Editing a nanobody against a Leptospira response regulator

The target is a response regulator receiver domain protein from Leptospira interrogans: MFSDEISVCLIEDDDEDAILFREYLEEIPFPKYKVTRFKDFPSLFVDIEKNPSKYTIYVVDHFLGLQTGFEILNEIRKVVGSVSAVLISGISKEEIERITSEGGFQGYLEKKNLSAFTLAKTFFEVLKEKEDLRSETDIFF

The starting nanobody, numbered sequentially along its chain: QVQLVESGGGLVQAGGSLRLSCAASGFISNVLLAAWYRQAPGKEREWVAAIEIIFGNIKYADSVKGRFTISRDNAKNTVYLQMNSLKPEDTAVYYCYVFGQKQYWGQGTQVTVSA

The two are predicted to dock like this:
Amino acid sequence: MFSDEISVCLIEDDDEDAILFREYLEEIPFPKYKVTRFKDFPSLFVDIEKNPSKYTIYVVDHFLGLQTGFEILNEIRKVVGSVSAVLISGISKEEIERITSEGGFQGYLEKKNLSAFTLAKTFFEVLKEKEDLRSETDIFF
Amino acid sequence: QVQLVESGGGLVQAGGSLRLSCAASGFISNVLLAAWYRQAPGKEREWVAAIEIIFGNIKYADSVKGRFTISRDNAKNTVYLQMNSLKPEDTAVYYCYVFGQKQYWGQGTQVTVSA
């Protein structure tokens, strides 16, 4: 539903990266996104344990101290079940795929490519998986 | 430098119709959505309608829903706004907007709806 504010959970321990992420999302014309940032999983767990449907999209930094984004996603899934998740990383998708066979993210962004455009494109793709294209699409497409 | 050019504005009687067009002066790549905004005198620019280019999702502001239709000609790189059942409060400068890897605004076209 593009008319409503979409709730986004960001797990990112670097304050400057979190600020940049929020600023990029604010540049997206629609839908509007509300970001709630957590530095680690324990703080997120407190927030979602009694309301596991709170967030529409989870954005997880791949390197959070000693934990990987995949380990964090696995912990989130124990609480929430099925999630729509995007991995952000300082290394390329190809390098990540060489390191692990883990999956579960619907989108991937390398930090050097992070922008309002790349976030919007990724989020549109994630949201498309949740929505039927029965909206008022013109027939000449 | 690519520019967006609106056309189709003008003076129309309440209850009438206008069709706005927005064309790019050159090629624009990596477009995610196109939109129409409007600005009445002394007011802030407000969003009117949007179309997501790749997936075709369309959204309207509540004030125009059911009266306005946004569309795109996939062959001409052109976006349209069909405005029906026009009211005096629709009087504004209408701007075309393209969001993607770069952001583009048109110069605007005046729409005036007389009682």

Every structure and every effect on binding described here comes from computation, and none from experiment.

Problem: What does L32N, in the binder's CDR1, do to the starting design?

Solution: The mutant is predicted to bind more weakly. A hydrophobic leucine becomes a polar amide, but neither design is placed reliably on the target, so contacts cannot explain the loss. The start remains the running best.

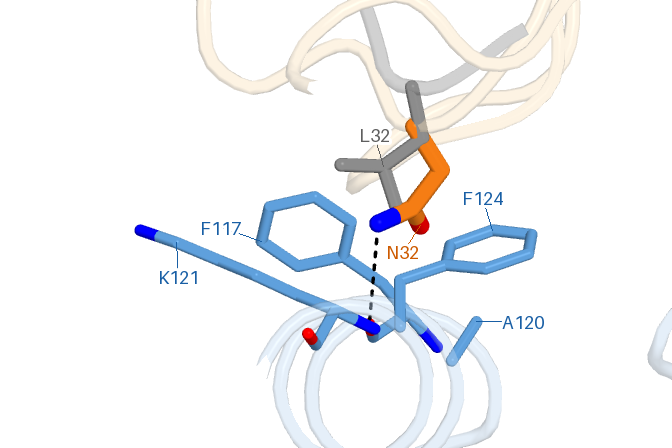
L32N near target Phe117, Ala120, Lys121 and Phe124, with the old side chain gray, the new one orange and the target's residues blue. Only one of the repeated predictions is pictured each time, with dashes for its possible hydrogen bonds; the discussion ignores those that don't recur across predictions.

Problem: How does F99I, in CDR3, compare?

Solution: It comes out behind in the prediction and is dropped. Isoleucine is still hydrophobic but lacks the flat ring. With both poses uncertain, no particular contact can be blamed.

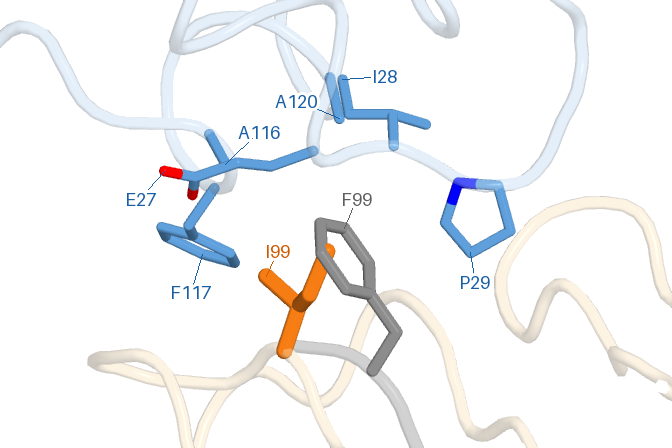
F99I with target Glu27, Ile28, Pro29, Ala116, Phe117 and Ala120.

Problem: What happens with L32T, I51T and F99H, one in each CDR?

Solution: Predicted binding is weaker, and none is kept. Each edit makes a hydrophobic position more polar, but the pose remains unsettled and their effects cannot be separated.

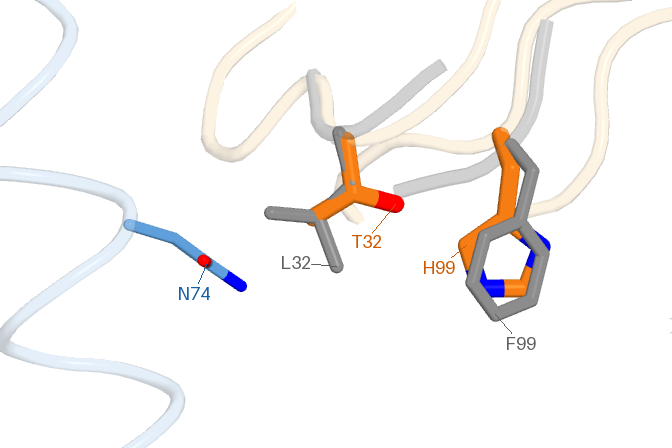
F99H and L32T with target Asn74, the old binder laid onto the new pose.

Problem: What is the effect of N30D in CDR1?

Solution: The prediction stays about level. The edit adds a negative charge with little change of shape, and there is still no dependable pose to interpret. Asn30 stays.

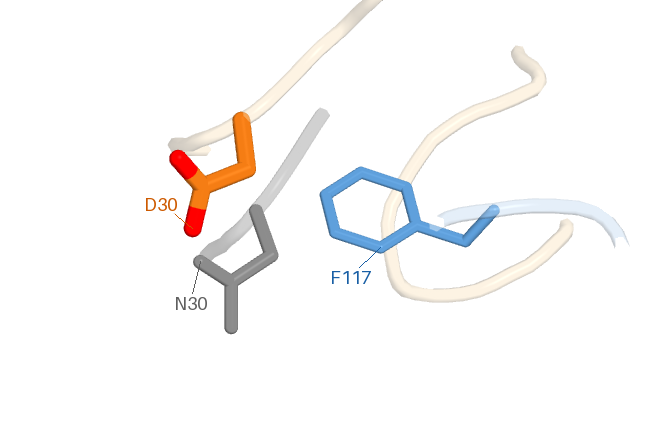
N30D beside target Phe117.

Problem: How do A50N in CDR2 and Q101F in CDR3 fare together?

Solution: This mutant is predicted to bind more weakly. It gains an amide and an aromatic ring, yet its placement is too uncertain to show which matters. Both are discarded.

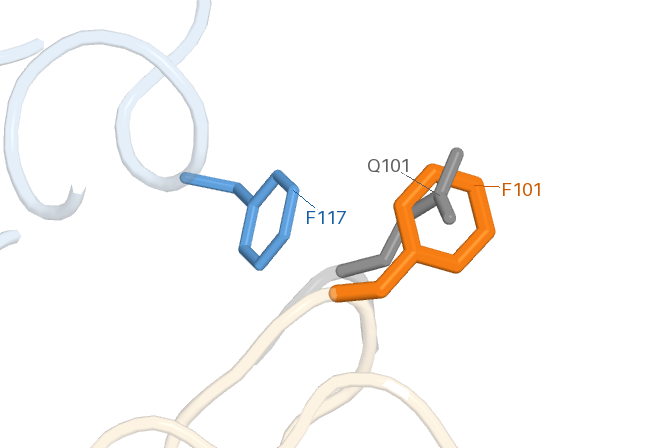
Q101F beside target Phe117.

Problem: What follows from L32K, G56T and Y97G, spread across the CDRs?

Solution: The mutant falls behind in the prediction, leaving the start as the running best. It adds a charge, restricts a flexible glycine position and removes a ring, but no trustworthy contacts are available to explain the result.

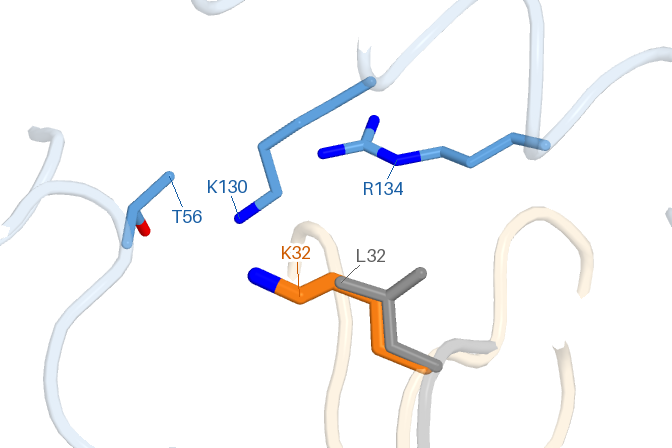
L32K with target Thr56, Lys130 and Arg134, the old binder laid onto the new pose.

Problem: What do E52N and F55L do in CDR2?

Solution: The mutant is predicted to bind much more tightly and becomes the running best. A credible pose appears, with binder Asn52 against target Phe30 and Phe124, and binder Leu55 against target Phe124, Leu127 and Lys128. A neutral amide plausibly suits this aromatic surface better than a carboxylate, which is costly to bury, and leucine may fit the helix better than a rigid ring. Neither edit is tested alone, so they share the credit.

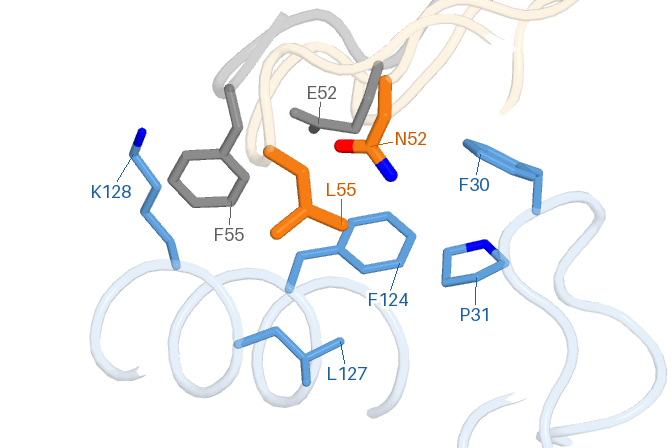
F55L and E52N with target Phe30, Pro31, Phe124, Leu127 and Lys128, the old binder laid onto the new pose.

Problem: How does N57I, also in CDR2, affect the design?

Solution: It comes out ahead in the prediction and is carried forward. Binder Asn57 lies against target Met1 and Phe30, whereas Ile57 meets Phe2 and Phe30. A branched hydrocarbon is likely a better partner for these rings. Binder Leu55 also reaches target Phe2, and binder Asn52 gains a hydrogen bond to the backbone of target Phe30.

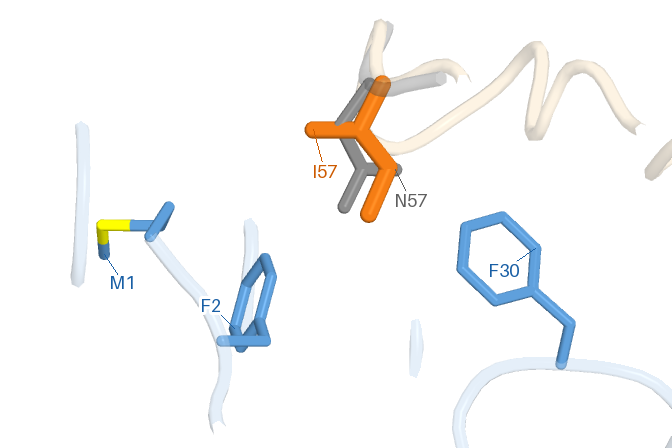
N57I with target Met1, Phe2 and Phe30.

Problem: What comes of L33V in CDR1?

Solution: Tighter binding is predicted, and Val33 joins the running best. Leucine and valine both touch target Pro29 and Phe124, so the contacts do not explain the gain. The shorter side chain may simply fit with less crowding.

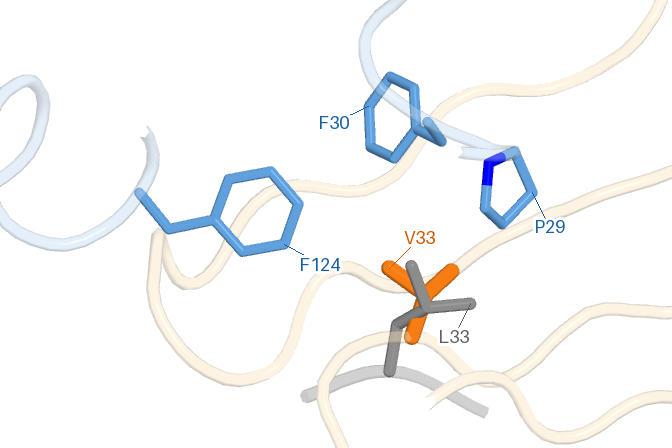
L33V with target Pro29, Phe30 and Phe124.

Problem: What happens with N30G in CDR1 plus N52Y and I54L in CDR2?

Solution: The mutant is predicted to bind far more weakly and is dropped. In the running best, binder Asn30 touches target Phe117, Ile54 touches Phe124, and Asn52 hydrogen-bonds to the target's Phe30 backbone. The mutant no longer docks convincingly. Tyrosine may be too bulky for the place Asn52 fills, though either other edit could contribute.

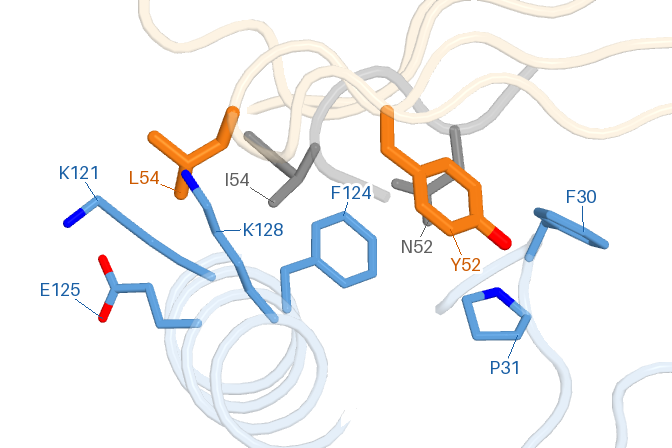
N52Y and I54L with target Phe30, Pro31, Lys121, Phe124, Glu125 and Lys128.

Problem: How do N52S and L55T in CDR2 fare with F99N in CDR3?

Solution: They come out far behind in the prediction, and none is kept. Binder Ser52 still touches target Phe30 but loses the hydrogen bond and Phe124. Binder Thr55 keeps Phe124 while giving up Pro31, Leu127 and Lys128. Binder Phe99 rests on target Ile28, Pro29, Ala116 and Ala120, whereas Asn99 only grazes Glu27 and Pro29.

The pose also moves, with binder Leu32 trading target Ala120, Lys121 and Phe124 for Ala116, and binder Ile54 reaching Phe117 and Ala120. Together, the smaller polar side chains probably cover the hydrophobic surface poorly.

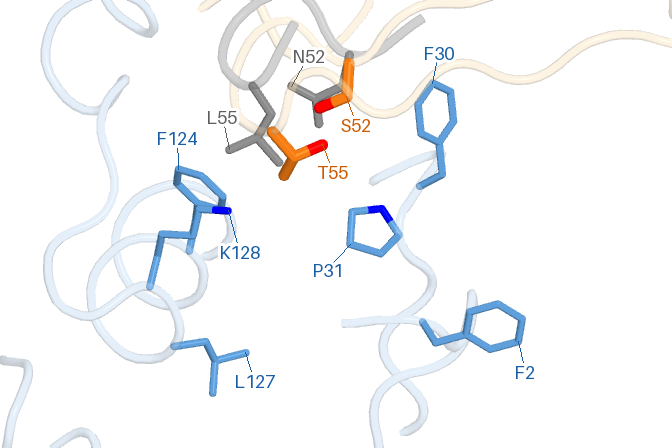
L55T and N52S with target Phe2, Phe30, Pro31, Phe124, Leu127 and Lys128.

Problem: What does G100A do in CDR3?

Solution: Predicted binding is essentially unchanged. Glycine and alanine both just brush target Phe117, so the added methyl seems to have little to do. The running best keeps Gly100.

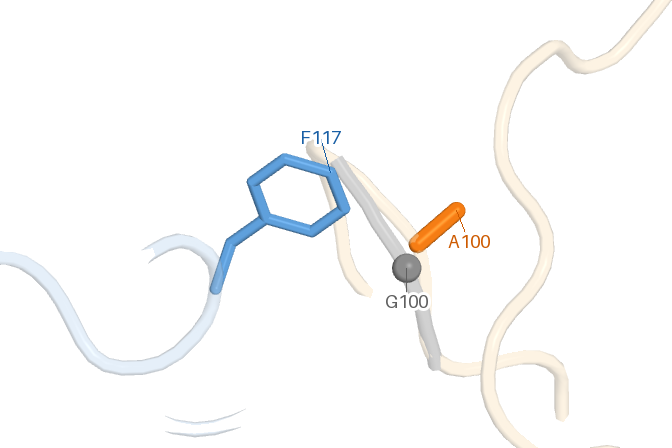
G100A beside target Phe117.

Problem: What is the effect of L32D in CDR1?

Solution: Much weaker binding is predicted, so Leu32 stays. That leucine lies along a target helix, against Phe117, Ala120, Lys121 and Phe124, and with aspartate the pose becomes unreliable. A short, charged side chain likely cannot replace this hydrophobic cover, even with a lysine nearby. Earlier mutants with asparagine, threonine or lysine here also lose ground, although the last two carry other edits.

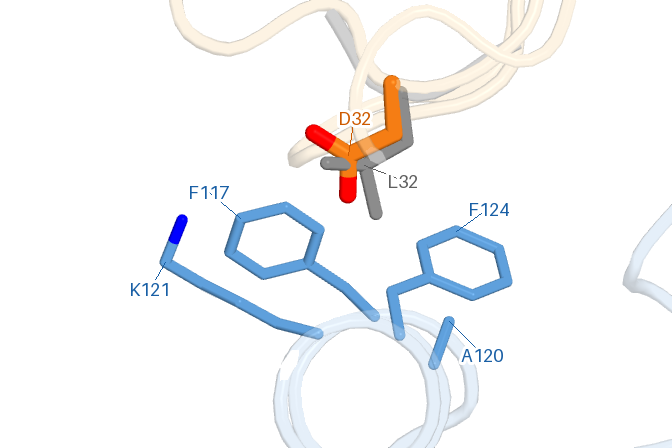
L32D with target Phe117, Ala120, Lys121 and Phe124.

Problem: How does Y97A, at the base of CDR3, compare?

Solution: It lands far behind in the prediction and is discarded. Binder Tyr97 rests against target Pro29, while alanine makes no lasting contact. Binder Phe99 also loses target Ile28, Ala116 and Ala120, suggesting that the tyrosine both covers the proline and holds Phe99 in position.

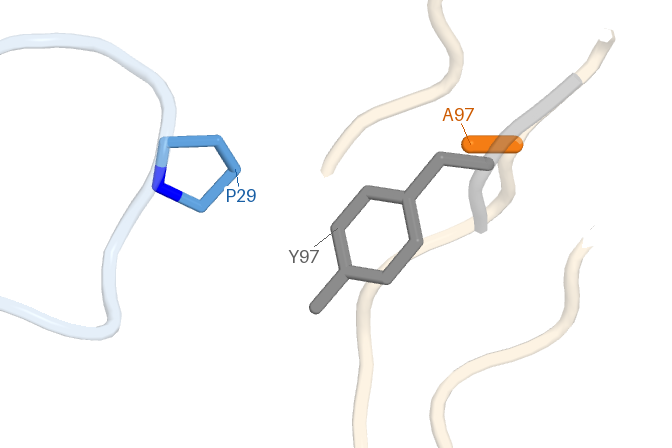
Y97A beside target Pro29.

Problem: What does K102L do in CDR3?

Solution: The prediction hardly moves, and Lys102 stays. Neither side chain makes a persistent contact with the target, which probably explains why exchanging charge for hydrocarbon matters so little.

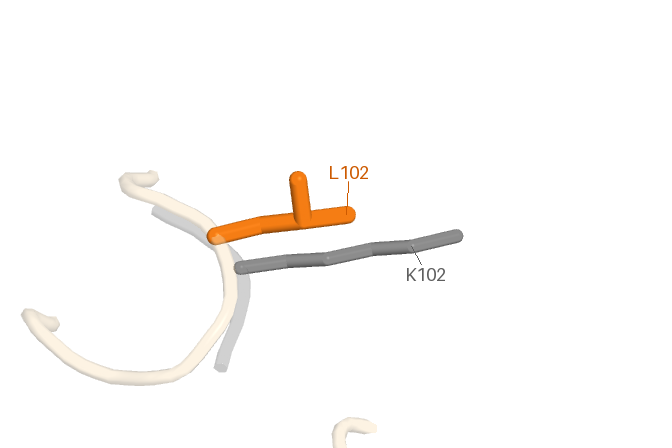
K102L, with no target residue close enough to be drawn.

Problem: What follows from I58T in CDR2?

Solution: The mutant is predicted to bind about as well and is not adopted. Both side chains only skim target Phe30. Neighboring binder Lys59 gains a salt bridge with target Asp4, but this brings no clear overall benefit.

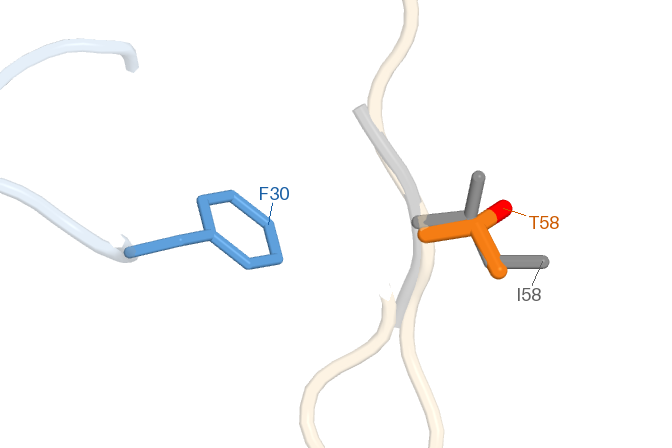
I58T beside target Phe30.

Problem: How does K59Y, at the end of CDR2, fare?

Solution: It draws level in the prediction, and Lys59 stays. The lysine touches target Ser3 and Phe30 and hydrogen-bonds to the Ser3 backbone, whereas tyrosine lies against Phe30 and Pro31. Target Phe30 gains binder Trp47 as a neighbor but loses its packing with Asn52 and Ile57, so the gains and losses may cancel.

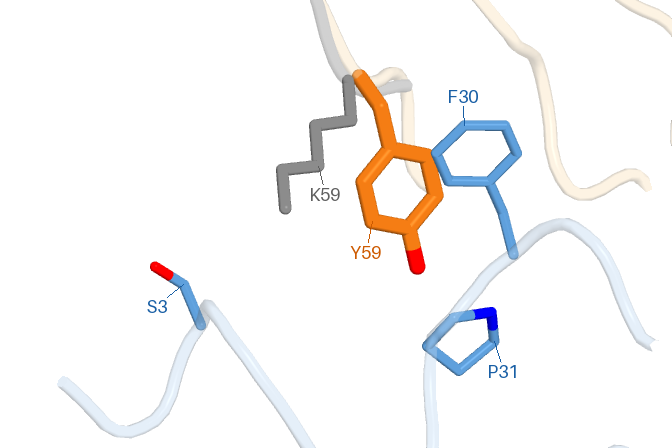
K59Y with target Ser3, Phe30 and Pro31.

Problem: What happens with G56E in CDR2 plus G100A and Q103H in CDR3?

Solution: The mutant is predicted to bind more tightly and becomes the running best. Binder Gly56 and Gln103 have no stable target partners, but Glu56 forms a salt bridge with target Lys128 and His103 hydrogen-bonds to target Glu27. Binder Ile54 also gains contact with target Glu125, and binder Lys59 pairs with target Asp4.

Binder Ala100, like glycine, only grazes target Phe117, and it makes little difference alone. The new polar pairs at positions 56 and 103 are therefore the likelier cause, though neither is isolated.

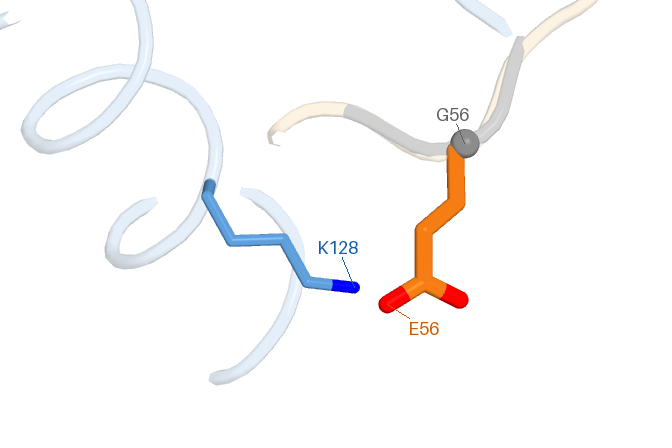
G56E beside target Lys128.

The best design overall carries L33V, E52N, F55L, G56E, N57I, G100A and Q103H. It has a confidently modelled interface and is predicted to bind far more tightly than the start.

Its sequence is: QVQLVESGGGLVQAGGSLRLSCAASGFISNVLVAAWYRQAPGKEREWVAAINIILEIIKYADSVKGRFTISRDNAKNTVYLQMNSLKPEDTAVYYCYVFAQKHYWGQGTQVTVSA

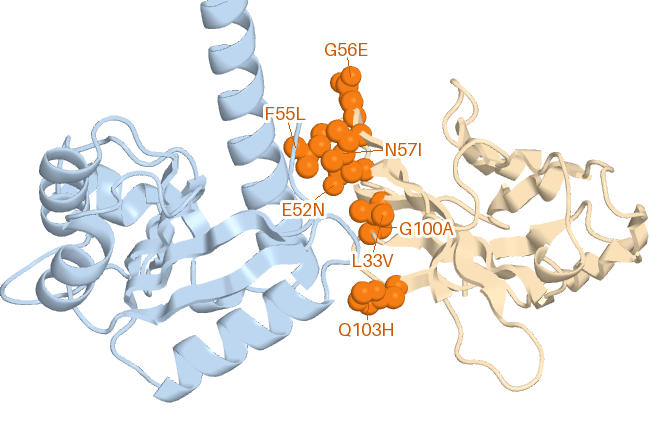
The whole final complex, with the target pale blue, the binder pale orange and side chains that differ from the start as orange spheres.

What, then, does this target want from a binder? The predictions favor hydrophobic cover over its Ile28 to Pro31 loop, its Ala116 to Lys128 helix and nearby Phe2. On the binder, that means leucine at 32 along the helix, a compact valine at 33, isoleucine at 57 against the target's phenylalanines, and aromatic rings at 97 and 99 around target Pro29. Single edits support each of these choices. Asn52, with its backbone hydrogen bond, and Leu55, against the helix, are favored as a pair.

Around this core, the predictions favor complementary polar groups, with less certain individual value: binder Glu56 opposite target Lys128, and binder His103 opposite target Glu27. Binder positions 58, 59, 100 and 102 tolerate the substitutions tried. The changes to avoid are a polar or charged residue at 32, loss of the ring at 97 or 99 and, on evidence from combined edits only, replacement of Asn52 or Leu55.